The target is an Hpt domain-containing protein from Breoghania sp., shown here as a sequence that may be only one domain of it.

Target sequence: MSQTEQATWNDLYETLRAKYLKAMPERLETLEAMLREIEHCEDPGLLREDLTFHAHKIVGSGKTYGFDAISAQARRLEDALRDFSLTLDEATRPAGALIKECRKVISSGPTG

Starting binder, a 65-residue minibinder: SEDDEQVEELAKLVKKEKKKIDKRYEEMKKRHGSKSLEKLYDDYYEDLFELGEAIAKYKEMKAKQ

A model of the two together, with the target as the first chain:
């Protein structure tokens, strides 16, 4: 398919969306690895900031490519991580729902 | 058109996200140094850059019609 001056927006957008789907397993593994580090980390504040930024990335990319359930769960995680009245353990509790949504998409493709 | 509306919404998203990332990156760099943070931020910068390039390419092709 030609991507020159005659490429449609749908062609350009769907190319990016497919790339995002291909990368999703790696991004999920990154989240899971960060969660496993909670009990061994030397700097819980930095880990929390990394988790917050990773959640933020998922909110934005989910919103961009129409994965609304993923984006919604990532926002719950990000909001909890930004709430400093919560401990790190409490703030990461929403990650389970996010992981479940990501796994649904990885195993069966996007649902509208 | 629906395509033009979607492209404009995504262009606004890219602009807004780049501002947030630039600001946050500079704050985190001051507190923690840059090595591990660069990797996390580079991935998102690349996502936004690629989306921005697709948007620019679309607008360029439309302007030539």
């Amino acid at each position: 398919m030609s991507q020159t001056e005659q490429a449609t927006w749908n062609d350009l957008y769907e190319t990016l969306r497919a790339k995002y789907l291909k990368a999703m397993p790696e991004r999920l593994e990154t989240l899971e690895a960060m969660l496993r580090e909670i009990e061994h980390c030397e700097d819980p504040g930095l880990l929390r900031e990394d988790l917050t930024f990773h959640a933020h990335k998922i909110v934005g990319s989910g919103k961009t490519y129409g994965f609304d359930a993923i984006s919604a769960q990532a926002r719950r995680l990000e909001d909890a991580l930004r709430d400093f009245s919560l401990t790190l353990d409490e703030a990461t509790r929403p990650a389970g729902a996010l992981i479940k949504e990501c796994r649904k998409v990885i195993s069966s493709g996007p649902t509208g | 058109s629906e395509d033009d509306e979607q492209v404009e919404e995504l262009a606004k998203l890219v602009k807004k996200e780049k501002k947030k990332i630039d600001k946050r990156y500079e704050e985190m760099k001051k507190r923690h140094g840059s090595k591990s943070l660069e990797k996390l931020y580079d991935d998102y910068y690349e996502d936004l850059f690629e989306l921005g390039e697709a948007i620019a390419k679309y607008k360029e092709m439309k302007a030539k019609q």

Every structure and every effect described here is computed: the effects come from an interface score given by a structure prediction model, and no experiment has confirmed any of them.

### L51G

The replacement L51G, in the binder's helix 2, is predicted to destabilize the complex severely, so the starting design is kept. L51 rests against the target's L16. With glycine there, the model no longer places this part of the binder with confidence. Glycine has no side chain to offer a nonpolar neighbour, which probably accounts for at least part of the loss.

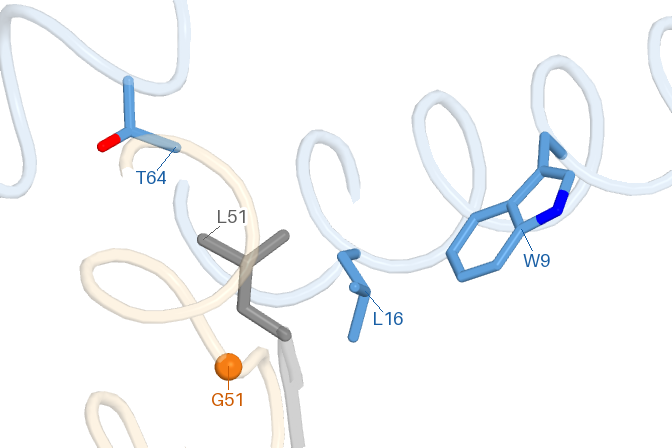
L51G, with the old side chain in gray, the new one in orange and the target's W9, L16 and T64 in blue. The close-ups each come from a single predicted structure, whose polar contacts are dashed; the discussion ignores those that don't recur across predictions.

### K20Y

K20Y, in the middle of helix 1, scores above the starting design and becomes the best design so far. The original lysine makes only slight contact with the target's H56. The tyrosine lies against the target's F53 and H56 and hydrogen-bonds to its R82. A backbone hydrogen bond from the binder's L40 to the target's K57 disappears, yet the balance is favourable. The likely reason is that a large aromatic side chain suits the aromatic pair F53 and H56 better than a lysine does.

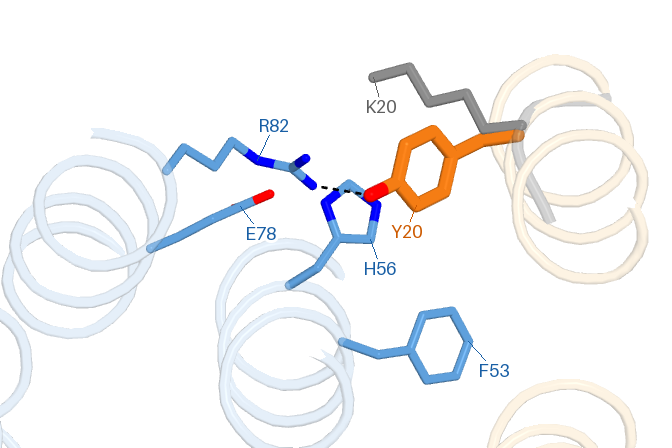
K20Y beside the target's F53, H56, E78 and R82.

### L10V/Y44I/K57F/Y58G

This mutant carries one replacement in helix 1, L10V, and three in helix 2: Y44I, K57F and Y58G. It scores far below the best design so far, which stays in place. Before the change, the binder's L10 touches the target's W9, Y13 and T64, Y44 touches F53 and K57, K57 touches L12, and Y58 touches W9. Afterwards none of the four positions is placed reliably. Three of the replacements shorten or remove a side chain that meets the target, which may leave gaps, but the mutant cannot show which replacement does the damage.

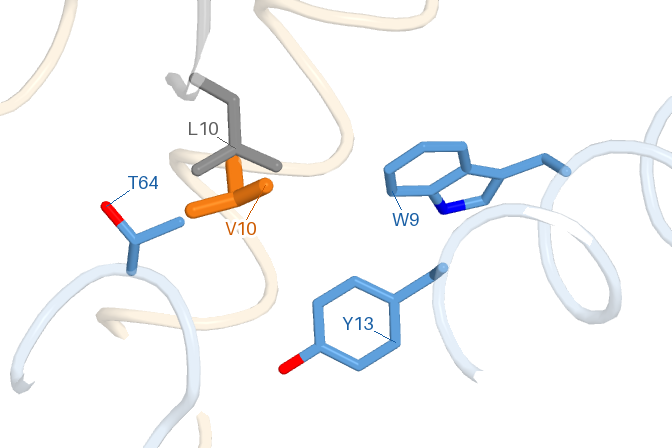
L10V beside the target's W9, Y13 and T64.

### Y20L/Y25K/M28A/H32G

These four replacements all lie along helix 1, and together they leave the predicted score about level, so the best design so far is unchanged. Leucine at 20 keeps contact with the target's H56 but loses F53 and the hydrogen bond to R82. Position 25 has no steady contact before or after. M28 and H32 give up their contacts with the target's E49 and L46. Elsewhere, the binder's S36 gains a hydrogen bond to D50 and L40 reaches M34. These gains may offset the losses, though nothing here separates the four effects.

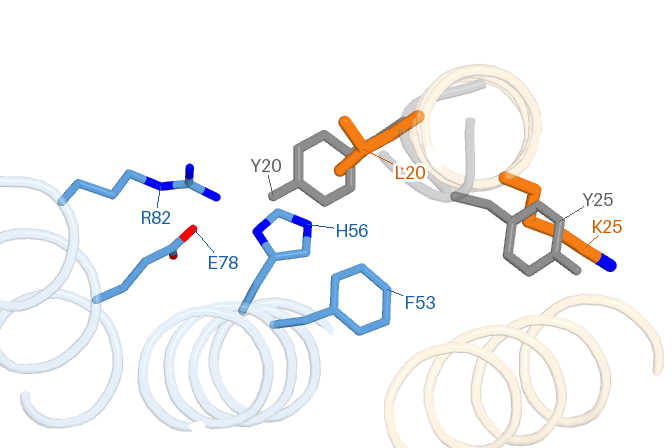
Y20L and Y25K beside the target's F53, H56, E78 and R82.

### D3T/H32I/L40D/Y58G

With D3T and H32I in helix 1 and L40D and Y58G in helix 2, this mutant is predicted to bind more weakly, and it is not carried forward. Threonine at 3 still touches the target's W9 and Q6 and adds a hydrogen bond to Q6. Isoleucine at 32 loses L46, and glycine at 58 loses W9. Aspartate at 40 touches F53 and H54, with a hydrogen bond to H54, but it also sits near the target's D50. Repulsion between those two negative charges is a plausible contributor, though the four replacements share the result.

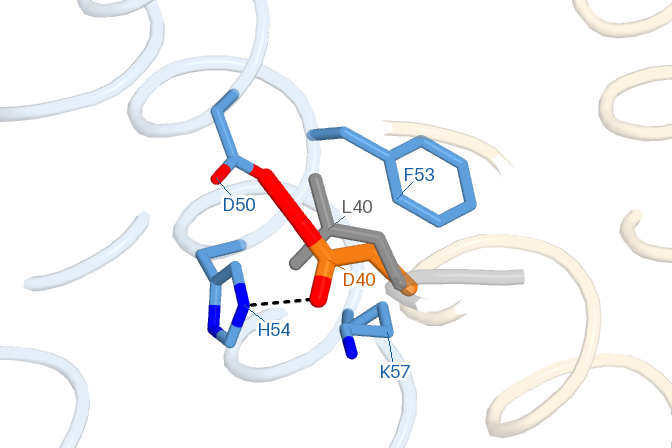
L40D beside the target's D50, F53, H54 and K57.

### D47N

D47N, in helix 2, scores below the best design so far, which is retained. The aspartate forms a salt bridge with the target's R27. The uncharged asparagine turns to the target's Y65 instead, touching it and hydrogen-bonding to it. The binder's D43 takes up a salt bridge with R27, while E50 and A54 gain contacts with L16 and L12. Those gains do not rescue the score, which suggests that a negative charge at 47 itself is worth having.

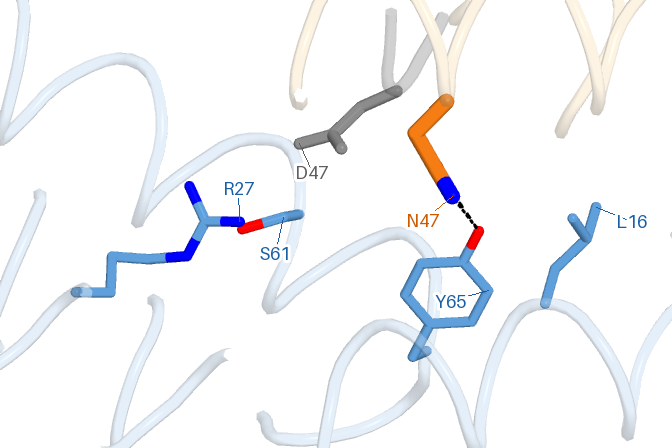
D47N beside the target's L16, R27, S61 and Y65.

### L10Q

Here L10Q is tested alone, and it is predicted to destabilize the complex severely; the best design so far stands. The leucine in helix 1 touches the target's W9, Y13 and T64, and the glutamine is not placed with confidence against any of them. The two side chains are not very different in size, so polarity is the likelier problem: glutamine brings a polar group to a place where leucine meets two aromatic rings.

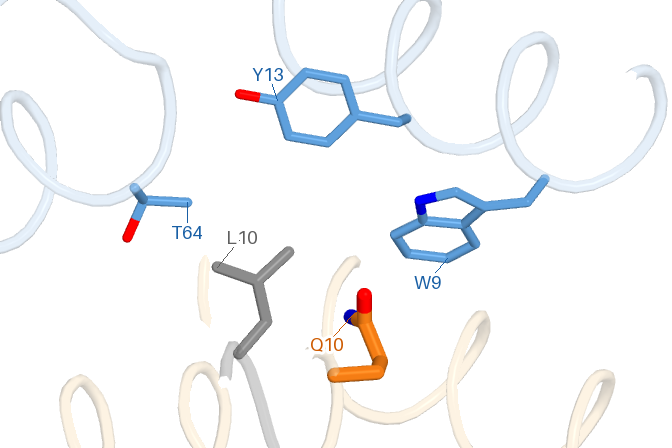
L10Q, laid onto the earlier design's pose, beside the target's W9, Y13 and T64.

### L51Y/A54T

L51Y and A54T, close together in helix 2, score far below the best design so far, and neither is kept. Locally the contacts look richer: tyrosine at 51 touches the target's L16 and Y65, and threonine at 54 touches W9, L12 and L16. The cost appears elsewhere, as the binder's L10 loses Y13 and T64 and I55 loses W9. Perhaps the bulkier side chains push neighbouring contacts out of place. The pair is tested only together.

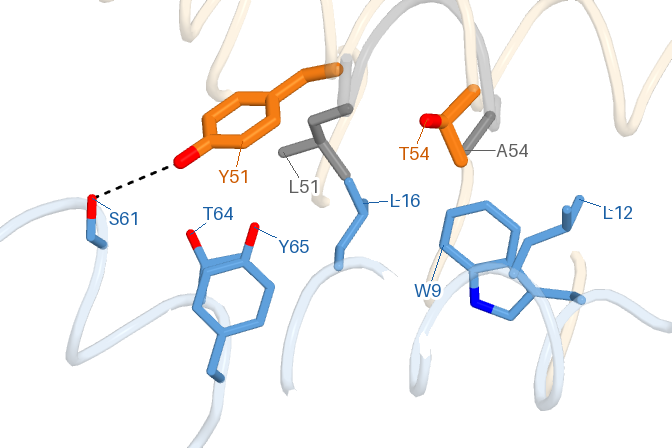
L51Y and A54T beside the target's W9, L12, L16, S61, T64 and Y65.

### E17Q

The single replacement E17Q, in helix 1, is predicted to bind far more weakly, and glutamate stays. E17 touches the target's H56 and hydrogen-bonds to it. Glutamine is almost the same size, yet it keeps only marginal contact with H56 and G60 and loses the hydrogen bond. Since the main difference is charge, the negative charge of glutamate probably matters here.

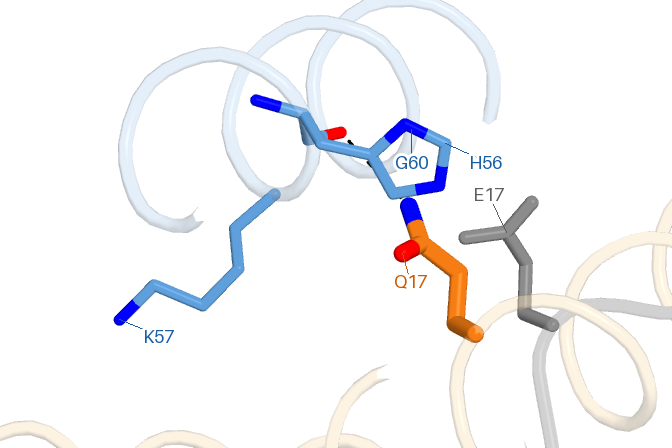
E17Q beside the target's H56, K57 and G60.

### Y20D

Y20D scores below the best design so far, which keeps its tyrosine. The aspartate gains a salt bridge with the target's K57 but gives up F53, H56 and the hydrogen bond to R82. The binder's E17 also turns to K57 and loses its hydrogen bond to H56, while L10 loses Y13 and T64. A small charged side chain seems a poor substitute for an aromatic one beside F53, even with a new salt bridge.

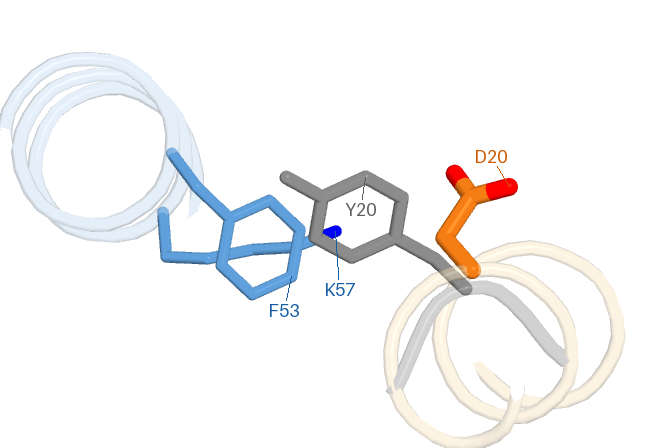
Y20D, with the old binder laid onto the new pose, beside the target's F53 and K57.

### E17P/S36G

E17P in helix 1 and S36G at the helix 2 end of the binder's turn are together predicted to destabilize the complex severely, so the best design so far remains. E17 loses its contact and hydrogen bond with the target's H56, while S36 had only a faint contact with D50 to lose. Neither new residue is placed confidently. Proline tends to disrupt a helix when it falls within one, a likely factor here, although the two replacements are not tested apart.

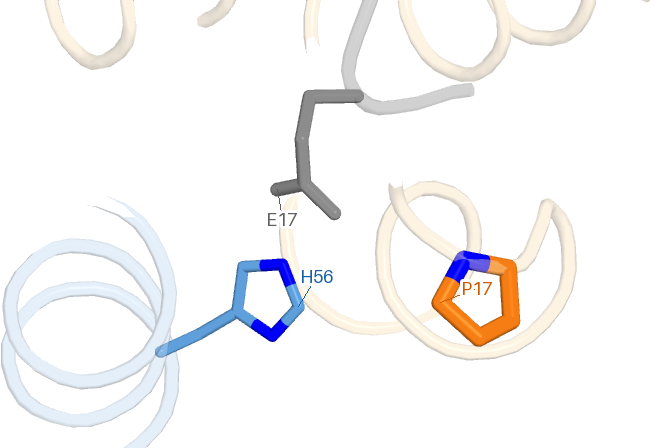
E17P, laid onto the earlier design's pose, beside the target's H56.

### E50A

E50A, in helix 2, leaves the predicted score about where it was, and the best design so far is not replaced. The glutamate forms a salt bridge with the target's K19; the alanine has only a light contact with L16. Removing the charge pair costs little in the model, perhaps because it contributes little to begin with.

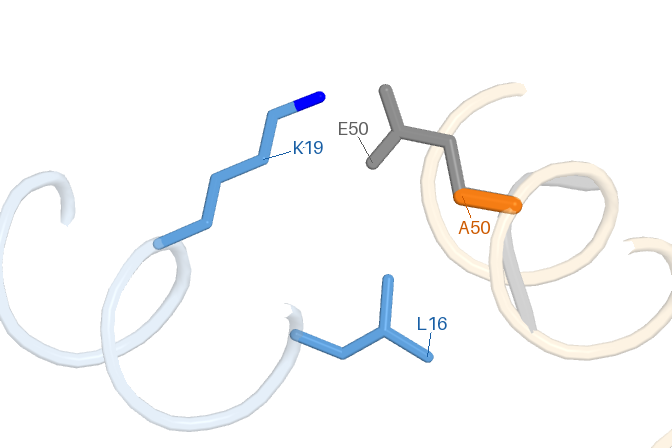
E50A beside the target's L16 and K19.

### E17Y

E17Y scores far below the best design so far, which retains glutamate. The hydrogen bond and contact with the target's H56 are gone, and the tyrosine has no reliable placement. Tyrosine is both larger than glutamate and uncharged, so either difference could be at fault.

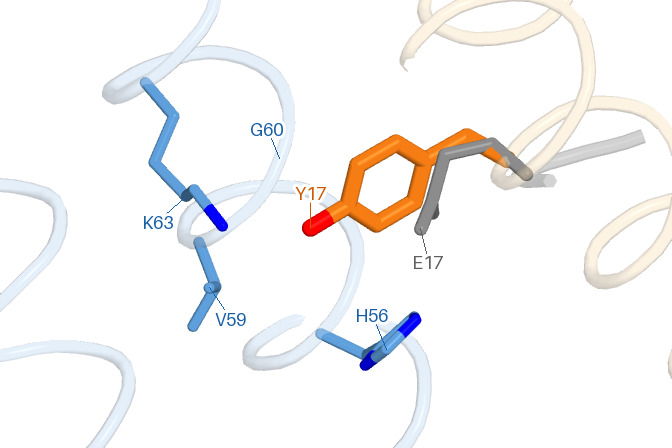
E17Y beside the target's H56, V59, G60 and K63.

### Q6R/Y20F/L40K/Y44W

Q6R and Y20F in helix 1, with L40K and Y44W in helix 2, give a mutant predicted to bind more weakly; none of the four is carried forward. Arginine at 6 loses the hydrogen bond to the target's W9. Phenylalanine at 20 keeps F53 and H56 but not the hydrogen bond to R82. Lysine at 40 trades contacts with D50 and F53 for a salt bridge with D50, and tryptophan at 44 still touches F53 and K57. Lost hydrogen bonds may contribute, but the share of each replacement is unknown.

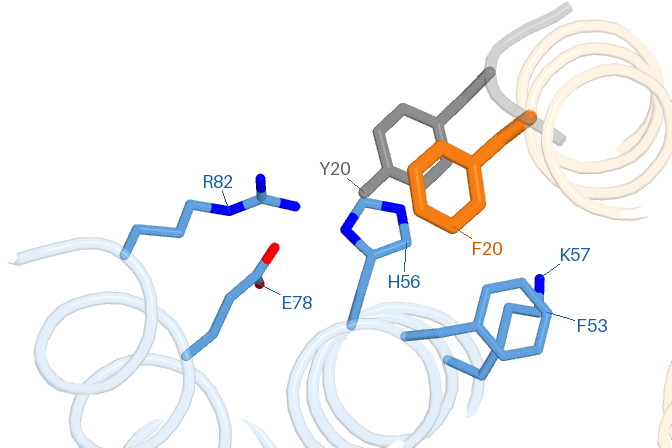
Y20F beside the target's F53, H56, K57, E78 and R82.

### S34T/G52A

S34T, in the loop between the helices, and G52A, in helix 2, are together predicted to stabilize the complex, and the mutant becomes the best design so far. Neither position has a steady contact with the target before or after. Elsewhere, the binder's L40 regains its backbone hydrogen bond to the target's K57, and D43 forms a salt bridge with R27. The replaced side chains do not explain the gain directly. One possibility is that alanine, which favours helices more than glycine does, steadies helix 2.

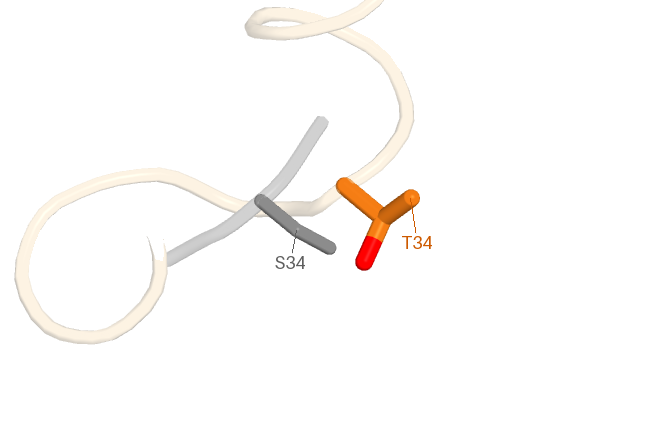
S34T, with the old binder laid onto the new pose; no target residue is close enough to be drawn.

### L13H

L13H, in helix 1, scores about level with the best design so far, so it is not adopted. The leucine only grazes the target's G60 and T64. The histidine makes fuller contact with G60 and hydrogen-bonds to T64. A polar side chain is evidently tolerated here, but the extra contacts bring no clear predicted benefit.

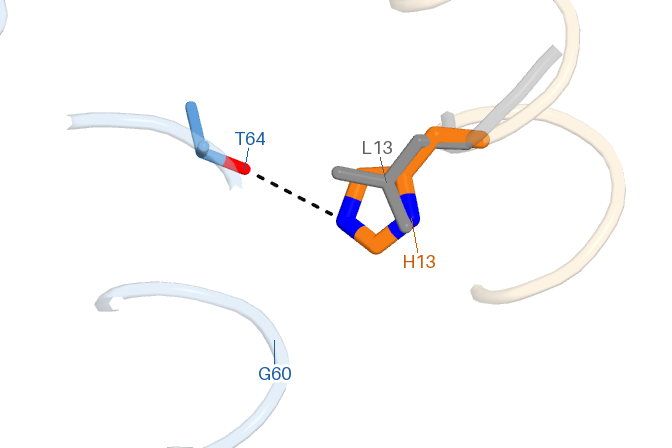
L13H beside the target's G60 and T64.

### L10K/E17D/R24Y/L40M

L10K, E17D and R24Y in helix 1, combined with L40M in helix 2, are predicted to destabilize the complex severely, and the best design so far is kept. The lost contacts are extensive: L10 with the target's W9, Y13 and T64; E17 with H56; R24 with F53 and the backbone of E49; and L40 with D50 and F53. None of the new residues is placed confidently. Putting a charged lysine where L10 meets aromatic rings is a likely contributor, but not one this mutant isolates.

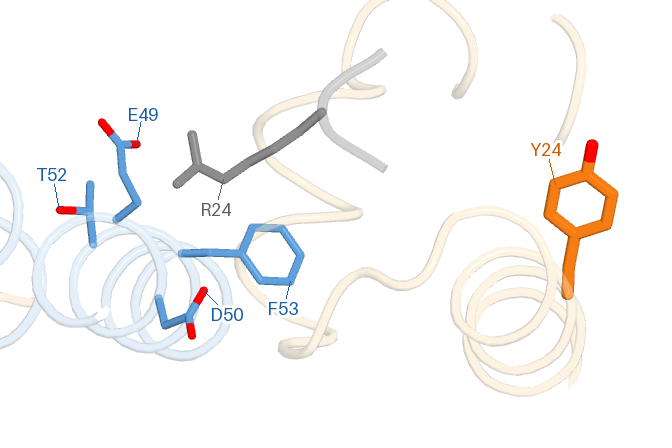
R24Y, laid onto the earlier design's pose, beside the target's E49, D50, T52 and F53.

### E46Q

E46Q, in helix 2, makes little difference to the predicted score, and the best design so far stays. The glutamate has only a faint contact with the target's K19, and the glutamine has none that is steady. Elsewhere, the binder's L40 gains M34 while D43 loses its salt bridge with R27. With so little contact at 46 to begin with, a small effect is unsurprising.

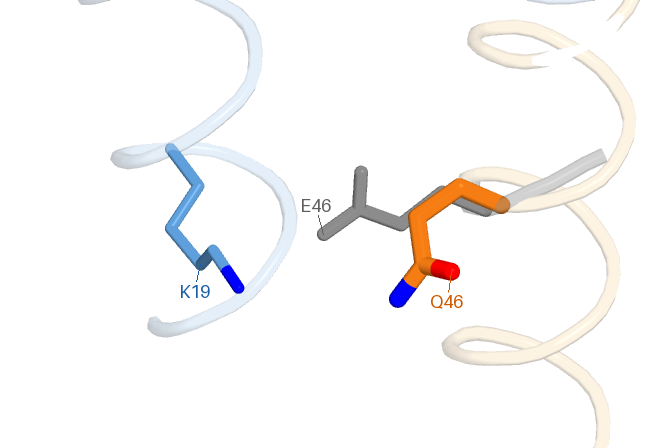
E46Q beside the target's K19.

### Q6H/L13H/D47E/M61Q

Q6H and L13H in helix 1 join D47E and M61Q in helix 2, and this mutant scores above the best design so far and replaces it. Histidine at 6 keeps the hydrogen bond to the target's W9 and adds contact with Y13. Histidine at 13 touches G60 and K63 and hydrogen-bonds to T64 and the backbone of G60. Glutamate at 47 keeps the salt bridge with R27 and adds a hydrogen bond to S61. Glutamine at 61 touches Q6 and hydrogen-bonds to the backbone of A7. Added polar contacts probably help, but the credit belongs to the set.

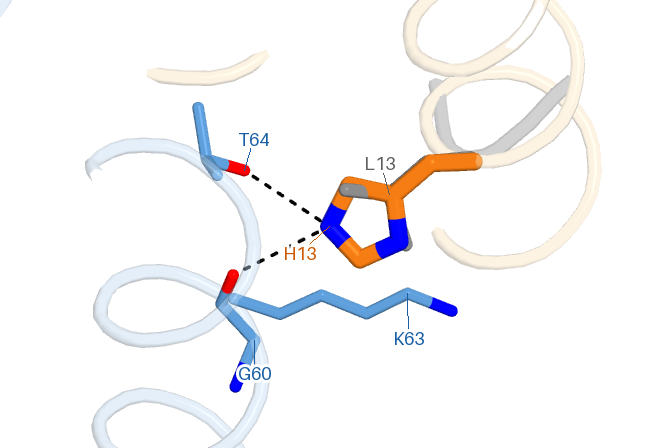
L13H beside the target's G60, K63 and T64.

### The overall best design

The last mutant is the overall best. It combines K20Y, S34T/G52A and Q6H/L13H/D47E/M61Q, and is predicted to bind far more tightly than the starting design.

Final binder: SEDDEHVEELAKHVKKEKKYIDKRYEEMKKRHGTKSLEKLYDDYYEELFELAEAIAKYKEQKAKQ

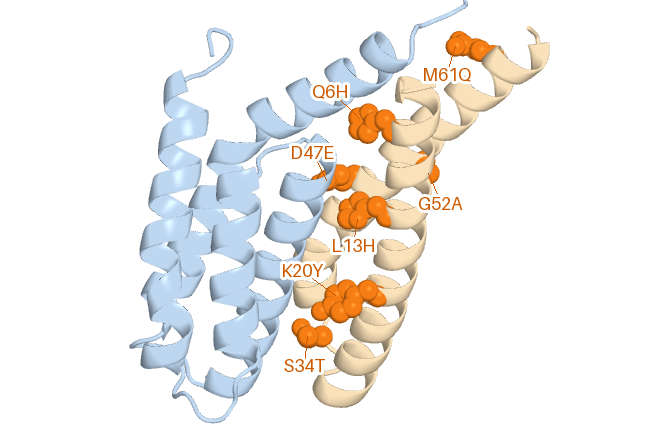
The whole final complex, with the target in pale blue, the binder in pale orange and the side chains that differ from the start as orange spheres.

### What this target wants from a binder

The predictions favor a nonpolar side chain at position 10, facing the target's W9, Y13 and T64. Glutamine alone fails badly there, and valine and lysine fail in company. Position 51, against L16, also favors leucine: glycine alone is far worse, and tyrosine does poorly alongside A54T. Leucine at 40 is kept throughout, while aspartate, lysine and methionine there appear only in combinations that score lower. Y58, near W9, looks worth keeping, though glycine is tested there only in company.

Charge matters at particular places. Position 17, facing H56, favors glutamate: glutamine and tyrosine each fail alone, and proline and aspartate fail in combinations. Position 47, facing R27, favors a negative charge, since asparagine is worse and glutamate features in the best design. By contrast, the salt bridge from E50 to K19 looks dispensable.

Position 20 favors tyrosine beside F53 and H56 over lysine or aspartate. The need for its hydrogen bond to R82 is unsettled, because leucine, in a combination, scores about level. Histidine at 13 is neutral alone, so its value in the final set may depend on its partners, and the separate effects of Q6H and M61Q remain unknown.

The predictions therefore favor keeping the nonpolar contacts and the negative charges at 17 and 47, then adding polar contacts around the edge. They advise against polar side chains at 10, a missing side chain at 51, and any trade of the aromatic at 20 for a small charged one. A new contact is not enough by itself: several mutants gain contacts and still score lower.